# Editing a minibinder against an Oscillospiraceae DNA-binding protein

The binder covered a largely helical surface on a DNA-binding protein from Oscillospiraceae. The patch brought together the target's N-terminus, a short helix with the loop after it, and the end of a helix near the C-terminus. It offered nonpolar side chains interspersed with exposed backbone, and the 90-residue minibinder lay across it using its second, third and fourth helices.

Target sequence: MNSELVRKLREQYPNHIPLDVAAPLLGVSQRQLSKLIAAGREPFSLIGANIGIQQRYVRVYTERLIAYLNGELF

Starting binder: MDKLRKEAIKLIKSGVKKKKASEPVQLAAEILSSMLSSKEGLKKFVRIQGTKEMYENYARNAALRFFLDKKDKKKFIKVMIKLYKEVEAD

Folding the sequences together gives this model.
Amino acid sequence: MNSELVRKLREQYPNHIPLDVAAPLLGVSQRQLSKLIAAGREPFSLIGANIGIQQRYVRVYTERLIAYLNGELF
Amino acid sequence: MDKLRKEAIKLIKSGVKKKKASEPVQLAAEILSSMLSSKEGLKKFVRIQGTKEMYENYARNAALRFFLDKKDKKKFIKVMIKLYKEVEAD
């Protein structure tokens, strides 16, 4: 992934990425992404976490997604 | 392999333009095109997917997002499968 795309992701999403942005990058639907992260399924559980208490609330972390797309989370 | 990667990139760019794809889909297309722009980028993308099944699932889902036409979806998937096979042979 080129450095300009990395810079764009970091500038627009300094901490976490909305699921509607992350899901296309990972080749899954938003619903699938949320379920996979919450279920603890790799690689999705490496890039995000369910931080919900009473109901599912999933976050995808920008630096983890970038590392994953660069092949650095294997 | 160079011709197939360039063909895939051309298909992606044309498809998202024709579909007037949303900003998140355009970003996904740019990132995939960036990975496909070199042999090493393609190899890394294949490694990320982990298995042939996951790679093919990505290709099918990307086809749905990038293209309006069924013919273009099928062509893109075919090119991506050929690229996978070339990485396996290399």

All the structures and outcomes here were computational predictions, and none was measured experimentally. Each round edited the current lead, initially the starting binder, and was compared with it.

## Round 1: I48T

In the binder's third helix, I48 packed against the target's Y68, L69 and G71, and its backbone hydrogen-bonded to Y68. Threonine was disfavored by the calculation. No reliable pose emerged, perhaps because a smaller, more polar side chain covered that patch poorly.

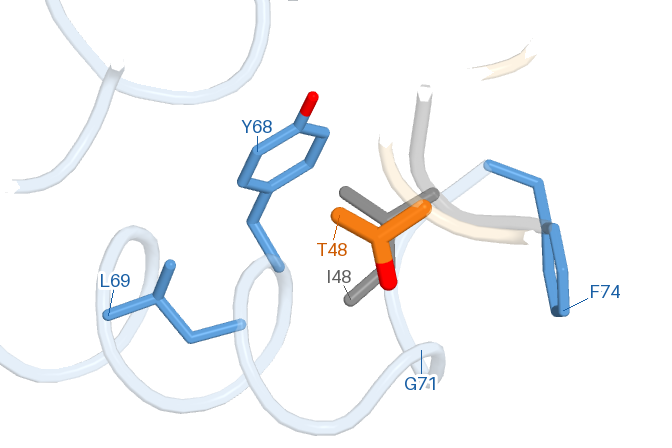
I48T near the target's Y68, L69 and G71, with the old side chain gray, the new one orange and target residues blue. In every panel, a dashed line is a polar contact in that particular model; the text goes by what most predictions agree on, which may be fewer bonds.

## Round 2: R65V

The binder's R65, in the fourth helix, lay against the target's P24 and hydrogen-bonded to the backbone of V28. With valine, computed binding fell sharply, and the binder could not be placed with confidence. Valine has neither arginine's reach nor a side-chain donor, and both may have mattered.

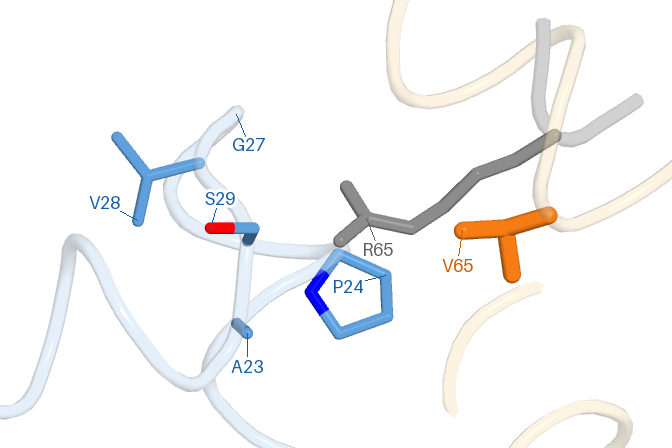
R65V beside the target's P24, G27 and V28.

## Round 3: E23T

E23, in the binder's second helix, only grazed the target's Q12. The threonine variant came out far behind in the prediction, with an uncertain pose. So faint a contact does not explain the loss, though threonine is less suited to a helix than glutamate.

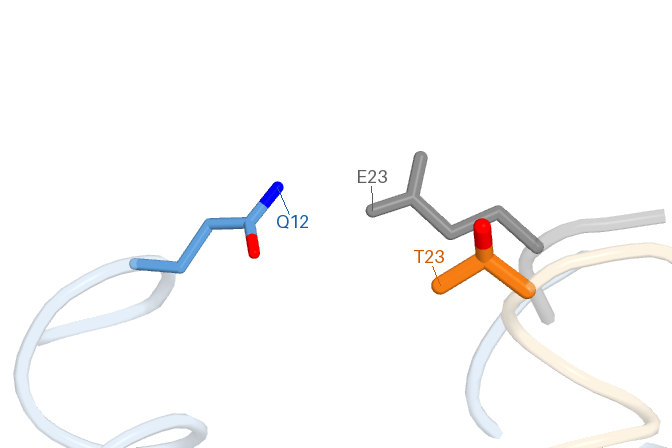
E23T and the target's Q12.

## Round 4: L27I

Further along that helix, the binder's L27 rested on the target's L25. Its isomer isoleucine was strongly disfavored by the calculation and gave no dependable complex. Branching closer to the backbone may have spoiled the fit or strained the helix.

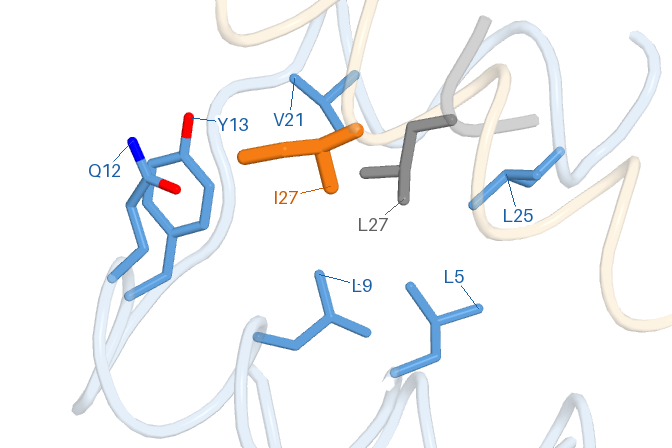
L27I among the target's L5, L9, V21 and L25.

## Round 5: A28G

The methyl group of the binder's A28 sat against the target's P24 and L25. Removing it sent computed binding far down and left the docking unresolved. Glycine probably cost both a close nonpolar contact and some helix stability.

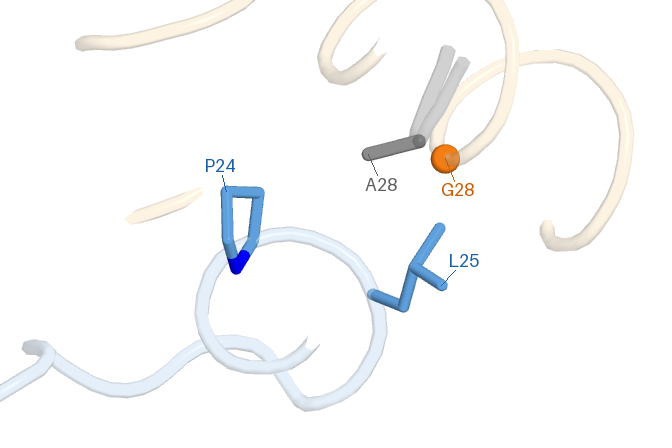
A28G facing the target's P24 and L25.

## Round 6: A28G and E30L

The same glycine was paired with leucine in place of the binder's E30, which lay against the target's L5. This pair also finished far behind in the prediction, without a trustworthy pose. A28G alone had done similar damage, so all that could be said of leucine was that it brought no rescue.

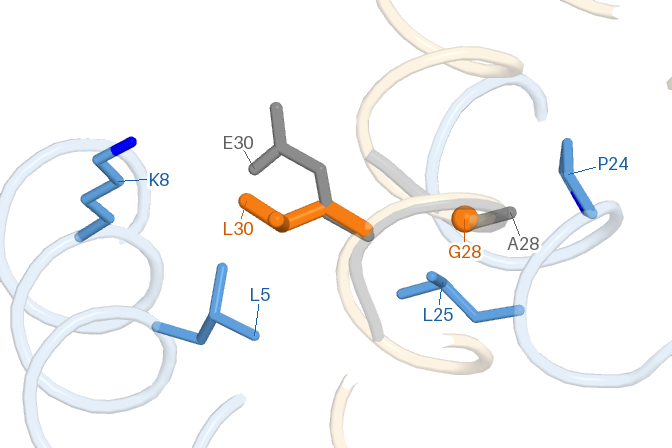
A28G and E30L, laid onto the earlier design's pose, near the target's L5, K8, P24 and L25.

## Round 7: M35K and I48M

These edits changed binder residues that both touched the target's L69, with I48 also reaching Y68 and G71. The calculation disfavored the combination heavily and found no convincing arrangement. Either the new charge or the more flexible methionine could have disturbed the packing around the target's L69.

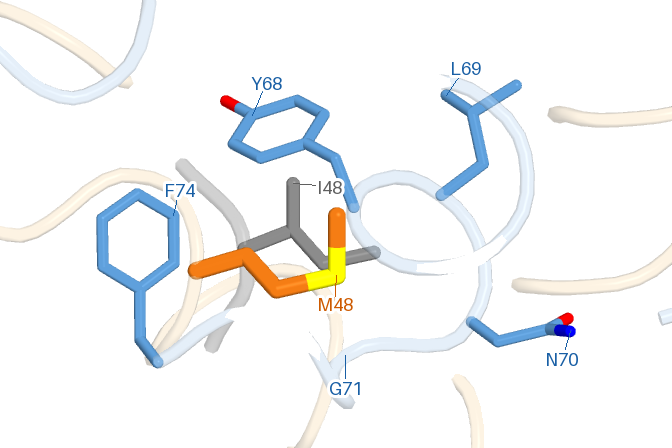
I48M by the target's Y68, L69, N70 and G71.

## Round 8: R65Y

Tyrosine replaced the binder's R65, which had contacted the target's P24 and the V28 backbone. Computed binding went up, and this variant became the current lead. Y65 kept the backbone hydrogen bond while packing on the target's A23, P24 and V28. Unlike valine, tyrosine could still reach and donate, and its ring probably covered this nonpolar ledge better than arginine had.

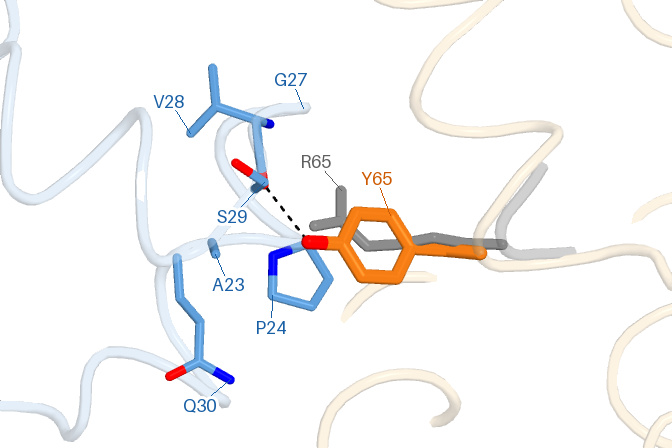
R65Y alongside the target's A23, P24 and V28.

## Round 9: E30M and Y65N

In the current lead, the binder's E30 formed a salt bridge with the target's K8, while Y65 covered the target's A23, P24 and V28. Methionine and asparagine in their places were strongly disfavored by the calculation, and the pose became uncertain. Losing the charge pair, the ring or both could have been responsible.

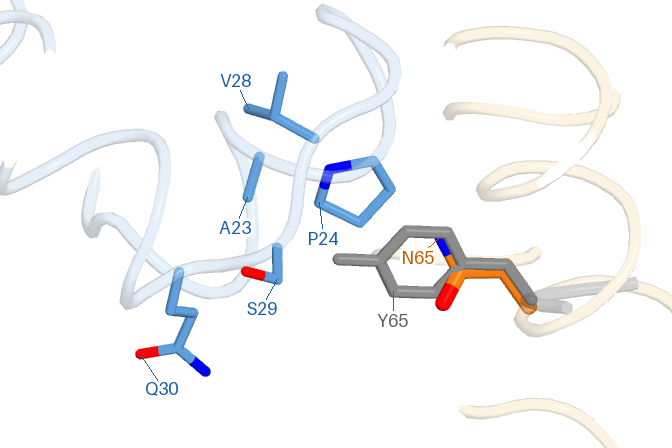
Y65N near the target's A23, P24 and V28.

## Round 10: I48F

The binder's I48, still hydrogen-bonded through its backbone to the target's Y68 and packed on Y68 and L69, became phenylalanine. Computed binding dropped steeply, with no reliable placement. Since threonine had also fared poorly, the site seemed to need isoleucine's shape as well as its nonpolar character.

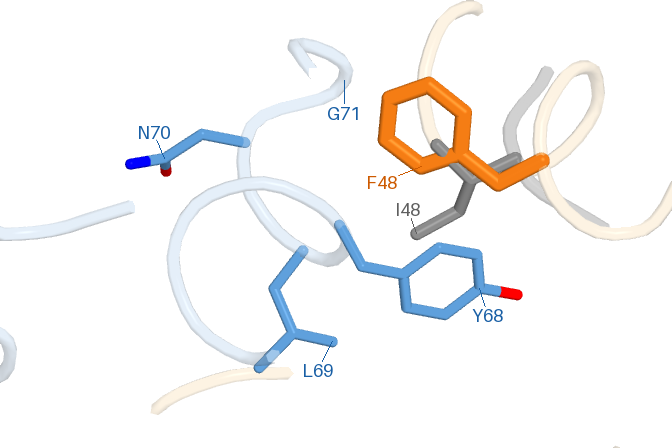
I48F next to the target's Y68, L69 and G71.

## Round 11: M35K

This time lysine alone replaced the binder's M35, which now only brushed the target's M1 and L69. The variant trailed far behind in the prediction and lacked a well-defined pose. Those light contacts offered little explanation, although a charge may have been awkward in these nonpolar surroundings.

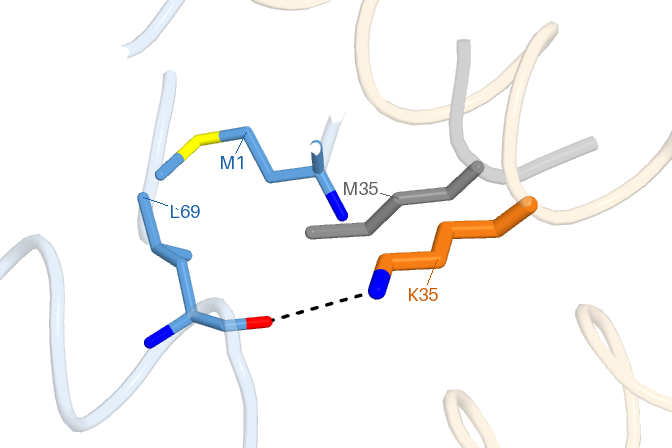
M35K with the target's M1 and L69.

## Round 12: A28P and E30D

Proline replaced the binder's A28, against the target's P24 and L25, and aspartate shortened E30, the partner of the target's K8. The calculation weighed heavily against the pair, and no credible docking remained. Proline tends to break a helix and aspartate might not have reached the lysine, but their effects could not be separated.

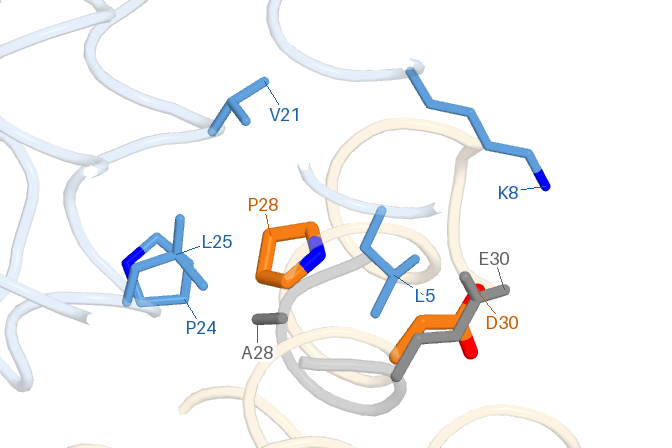
A28P and E30D opposite the target's K8, P24 and L25.

## Round 13: Q26N

Q26, in the binder's second helix, had no persistent contact with the target. Shortening it to asparagine lowered computed binding. N26 made no lasting contact either, while the binder's Y58 gained a hydrogen bond to the backbone of the target's P24. The contacts did not account for the decline; asparagine's weaker helix preference might have contributed.

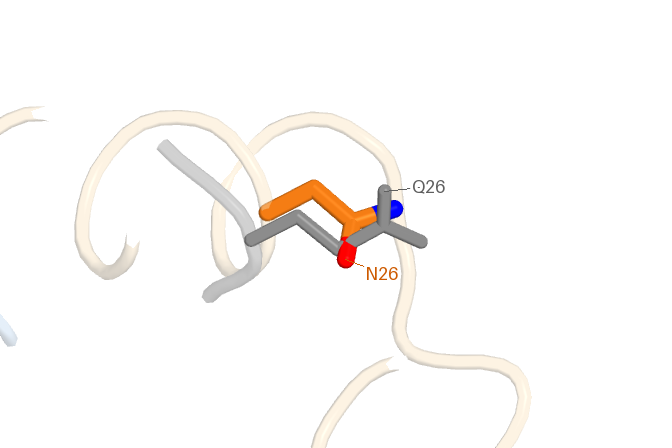
Q26N, with no target residue close enough to be drawn.

## Round 14: L27V and Y65E

The binder's L27 lightly touched the target's L5, L9, V21 and L25, and Y65 held the ledge at the target's A23, P24 and V28. Changing them to valine and glutamate put the design far behind in the prediction, with its position unsettled. Both were plausible culprits: valine branches like the earlier isoleucine, and glutamate offers neither a ring nor a side-chain donor.

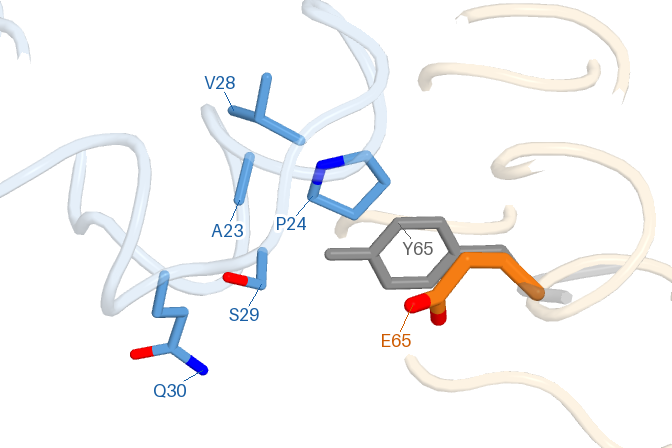
Y65E, laid onto the earlier design's pose, by the target's A23, P24 and V28.

## Round 15: I31Y and M35K

The binder's I31 packed on the target's M1, L5 and L25, and M35, a helical turn away, skimmed the target's M1 and L69. Tyrosine and lysine together were strongly favored by the calculation, and both were carried forward in the current lead.

Y31 kept the old contacts and extended to the target's L69, packing on it and hydrogen-bonding to its backbone. K35 bonded to that backbone too. Elsewhere, the binder's L27 settled on the target's L5, M54 met the target's F44, and Y58 bonded to the target's L25 backbone. The binder's K44 and I48 stopped packing on the target's N70 and L69, respectively.

M35K alone had been strongly disfavored, so tyrosine apparently changed its setting, perhaps by covering the nonpolar surface and leaving lysine a polar partner. I31Y was never tried alone, so lysine's contribution remained unknown.

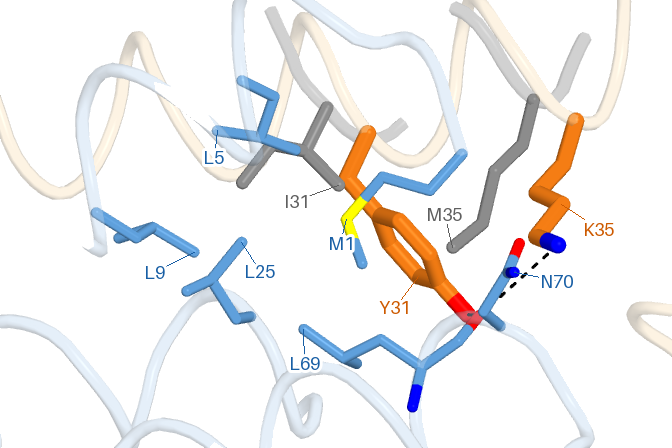
I31Y and M35K around the target's M1, L5, L25 and L69.

## Round 16: Y58N

The binder's Y58, in the fourth helix, lay across the target's L25, L26 and G27 and hydrogen-bonded to the L25 backbone. Asparagine brought a large fall in computed binding. It made only glancing contact with the target's L26 and G27, apparently too short to supply either the packing or the bond.

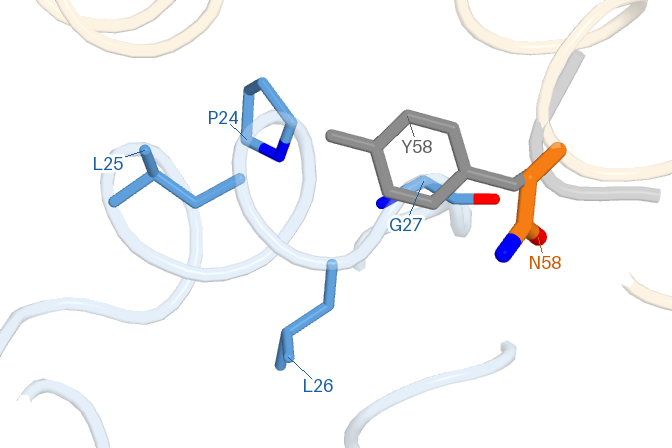
Y58N over the target's L25, L26 and G27.

## Round 17: K44N and I48Y

The binder's K44 hydrogen-bonded to the backbone of the target's N70, while I48 packed on the target's Y68 and G71 and bonded to Y68. With asparagine and tyrosine, the design came out far behind in the prediction. N44 had no stable contact, and Y48 left the target's Y68 for G71 and F74. The binder's M54, Y58 and N61 also lost packing on the target's F44, L25 and V28, respectively, suggesting a wider shift that either edit might have caused.

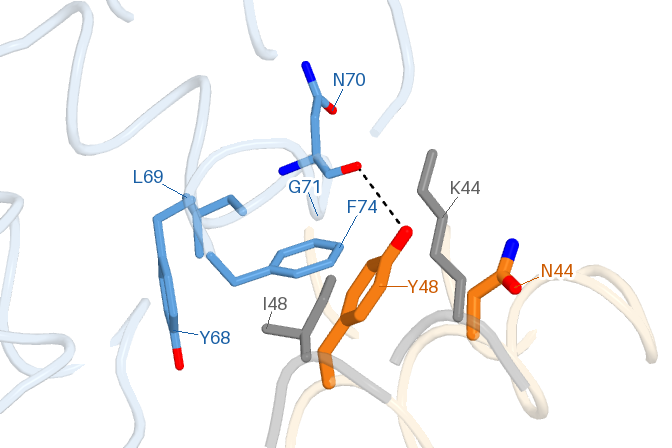
K44N and I48Y near the target's Y68, N70, G71 and F74.

## Round 18: A28V and Y31F

Valine enlarged the binder's A28, against the target's P24 and L25, while phenylalanine removed the hydroxyl of Y31, which was bonded to the target's L69 backbone. Computed binding went down markedly. Both residues kept their packing partners, but that hydrogen bond disappeared. The binder's S34 gained a bond to the target's N2 backbone, while M54 lost its packing on the target's F44, and N61 on the target's G27 and V28. The missing hydroxyl, crowding by valine or both may have been the cause.

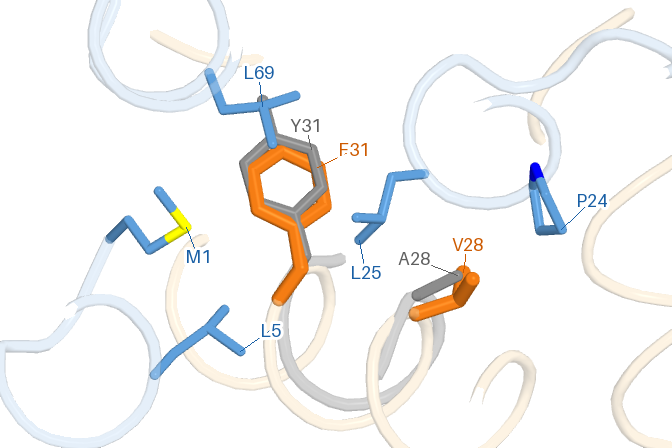
A28V and Y31F against the target's M1, L5, P24, L25 and L69.

## The final design

The best design was the one from round 15, carrying I31Y, M35K and R65Y. It came out far ahead of the start in the prediction, with a confidently modelled interface.

Final binder: MDKLRKEAIKLIKSGVKKKKASEPVQLAAEYLSSKLSSKEGLKKFVRIQGTKEMYENYARNAALYFFLDKKDKKKFIKVMIKLYKEVEAD

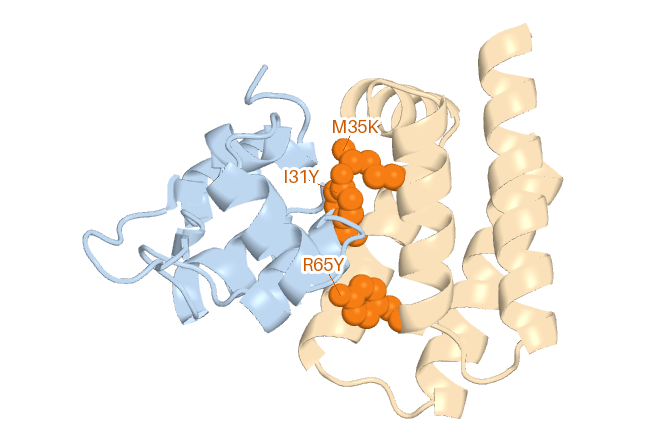
The final complex, with the target pale blue, the binder pale orange and the side chains that differ from the start as orange spheres.

## What this target wants from a binder

The predictions favored side chains that covered nonpolar surface while also hydrogen-bonding to exposed target backbone. Tyrosines did this at binder positions 31, 58 and 65, bonding to the target's L69, L25 and V28, respectively. Lysine at binder position 35 was favored only in company with Y31.

Around these, the calculation preferred the binder's original L27 by the target's L5, its small A28 against the target's P24 and L25, and its I48 by the target's Y68. The binder's E30 paired with the target's K8, and its K44 and N61 bonded to the target's N70 and G27 backbone, though none of these was tested in isolation.

The predictions argued against short replacements at binder positions 58 and 65, a polar or aromatic residue at 48, and glycine, proline or β-branched substitutions at 27 and 28 where these were tried. Even the binder's E23 and Q26, with little or no target contact when edited, were better left unchanged in the models.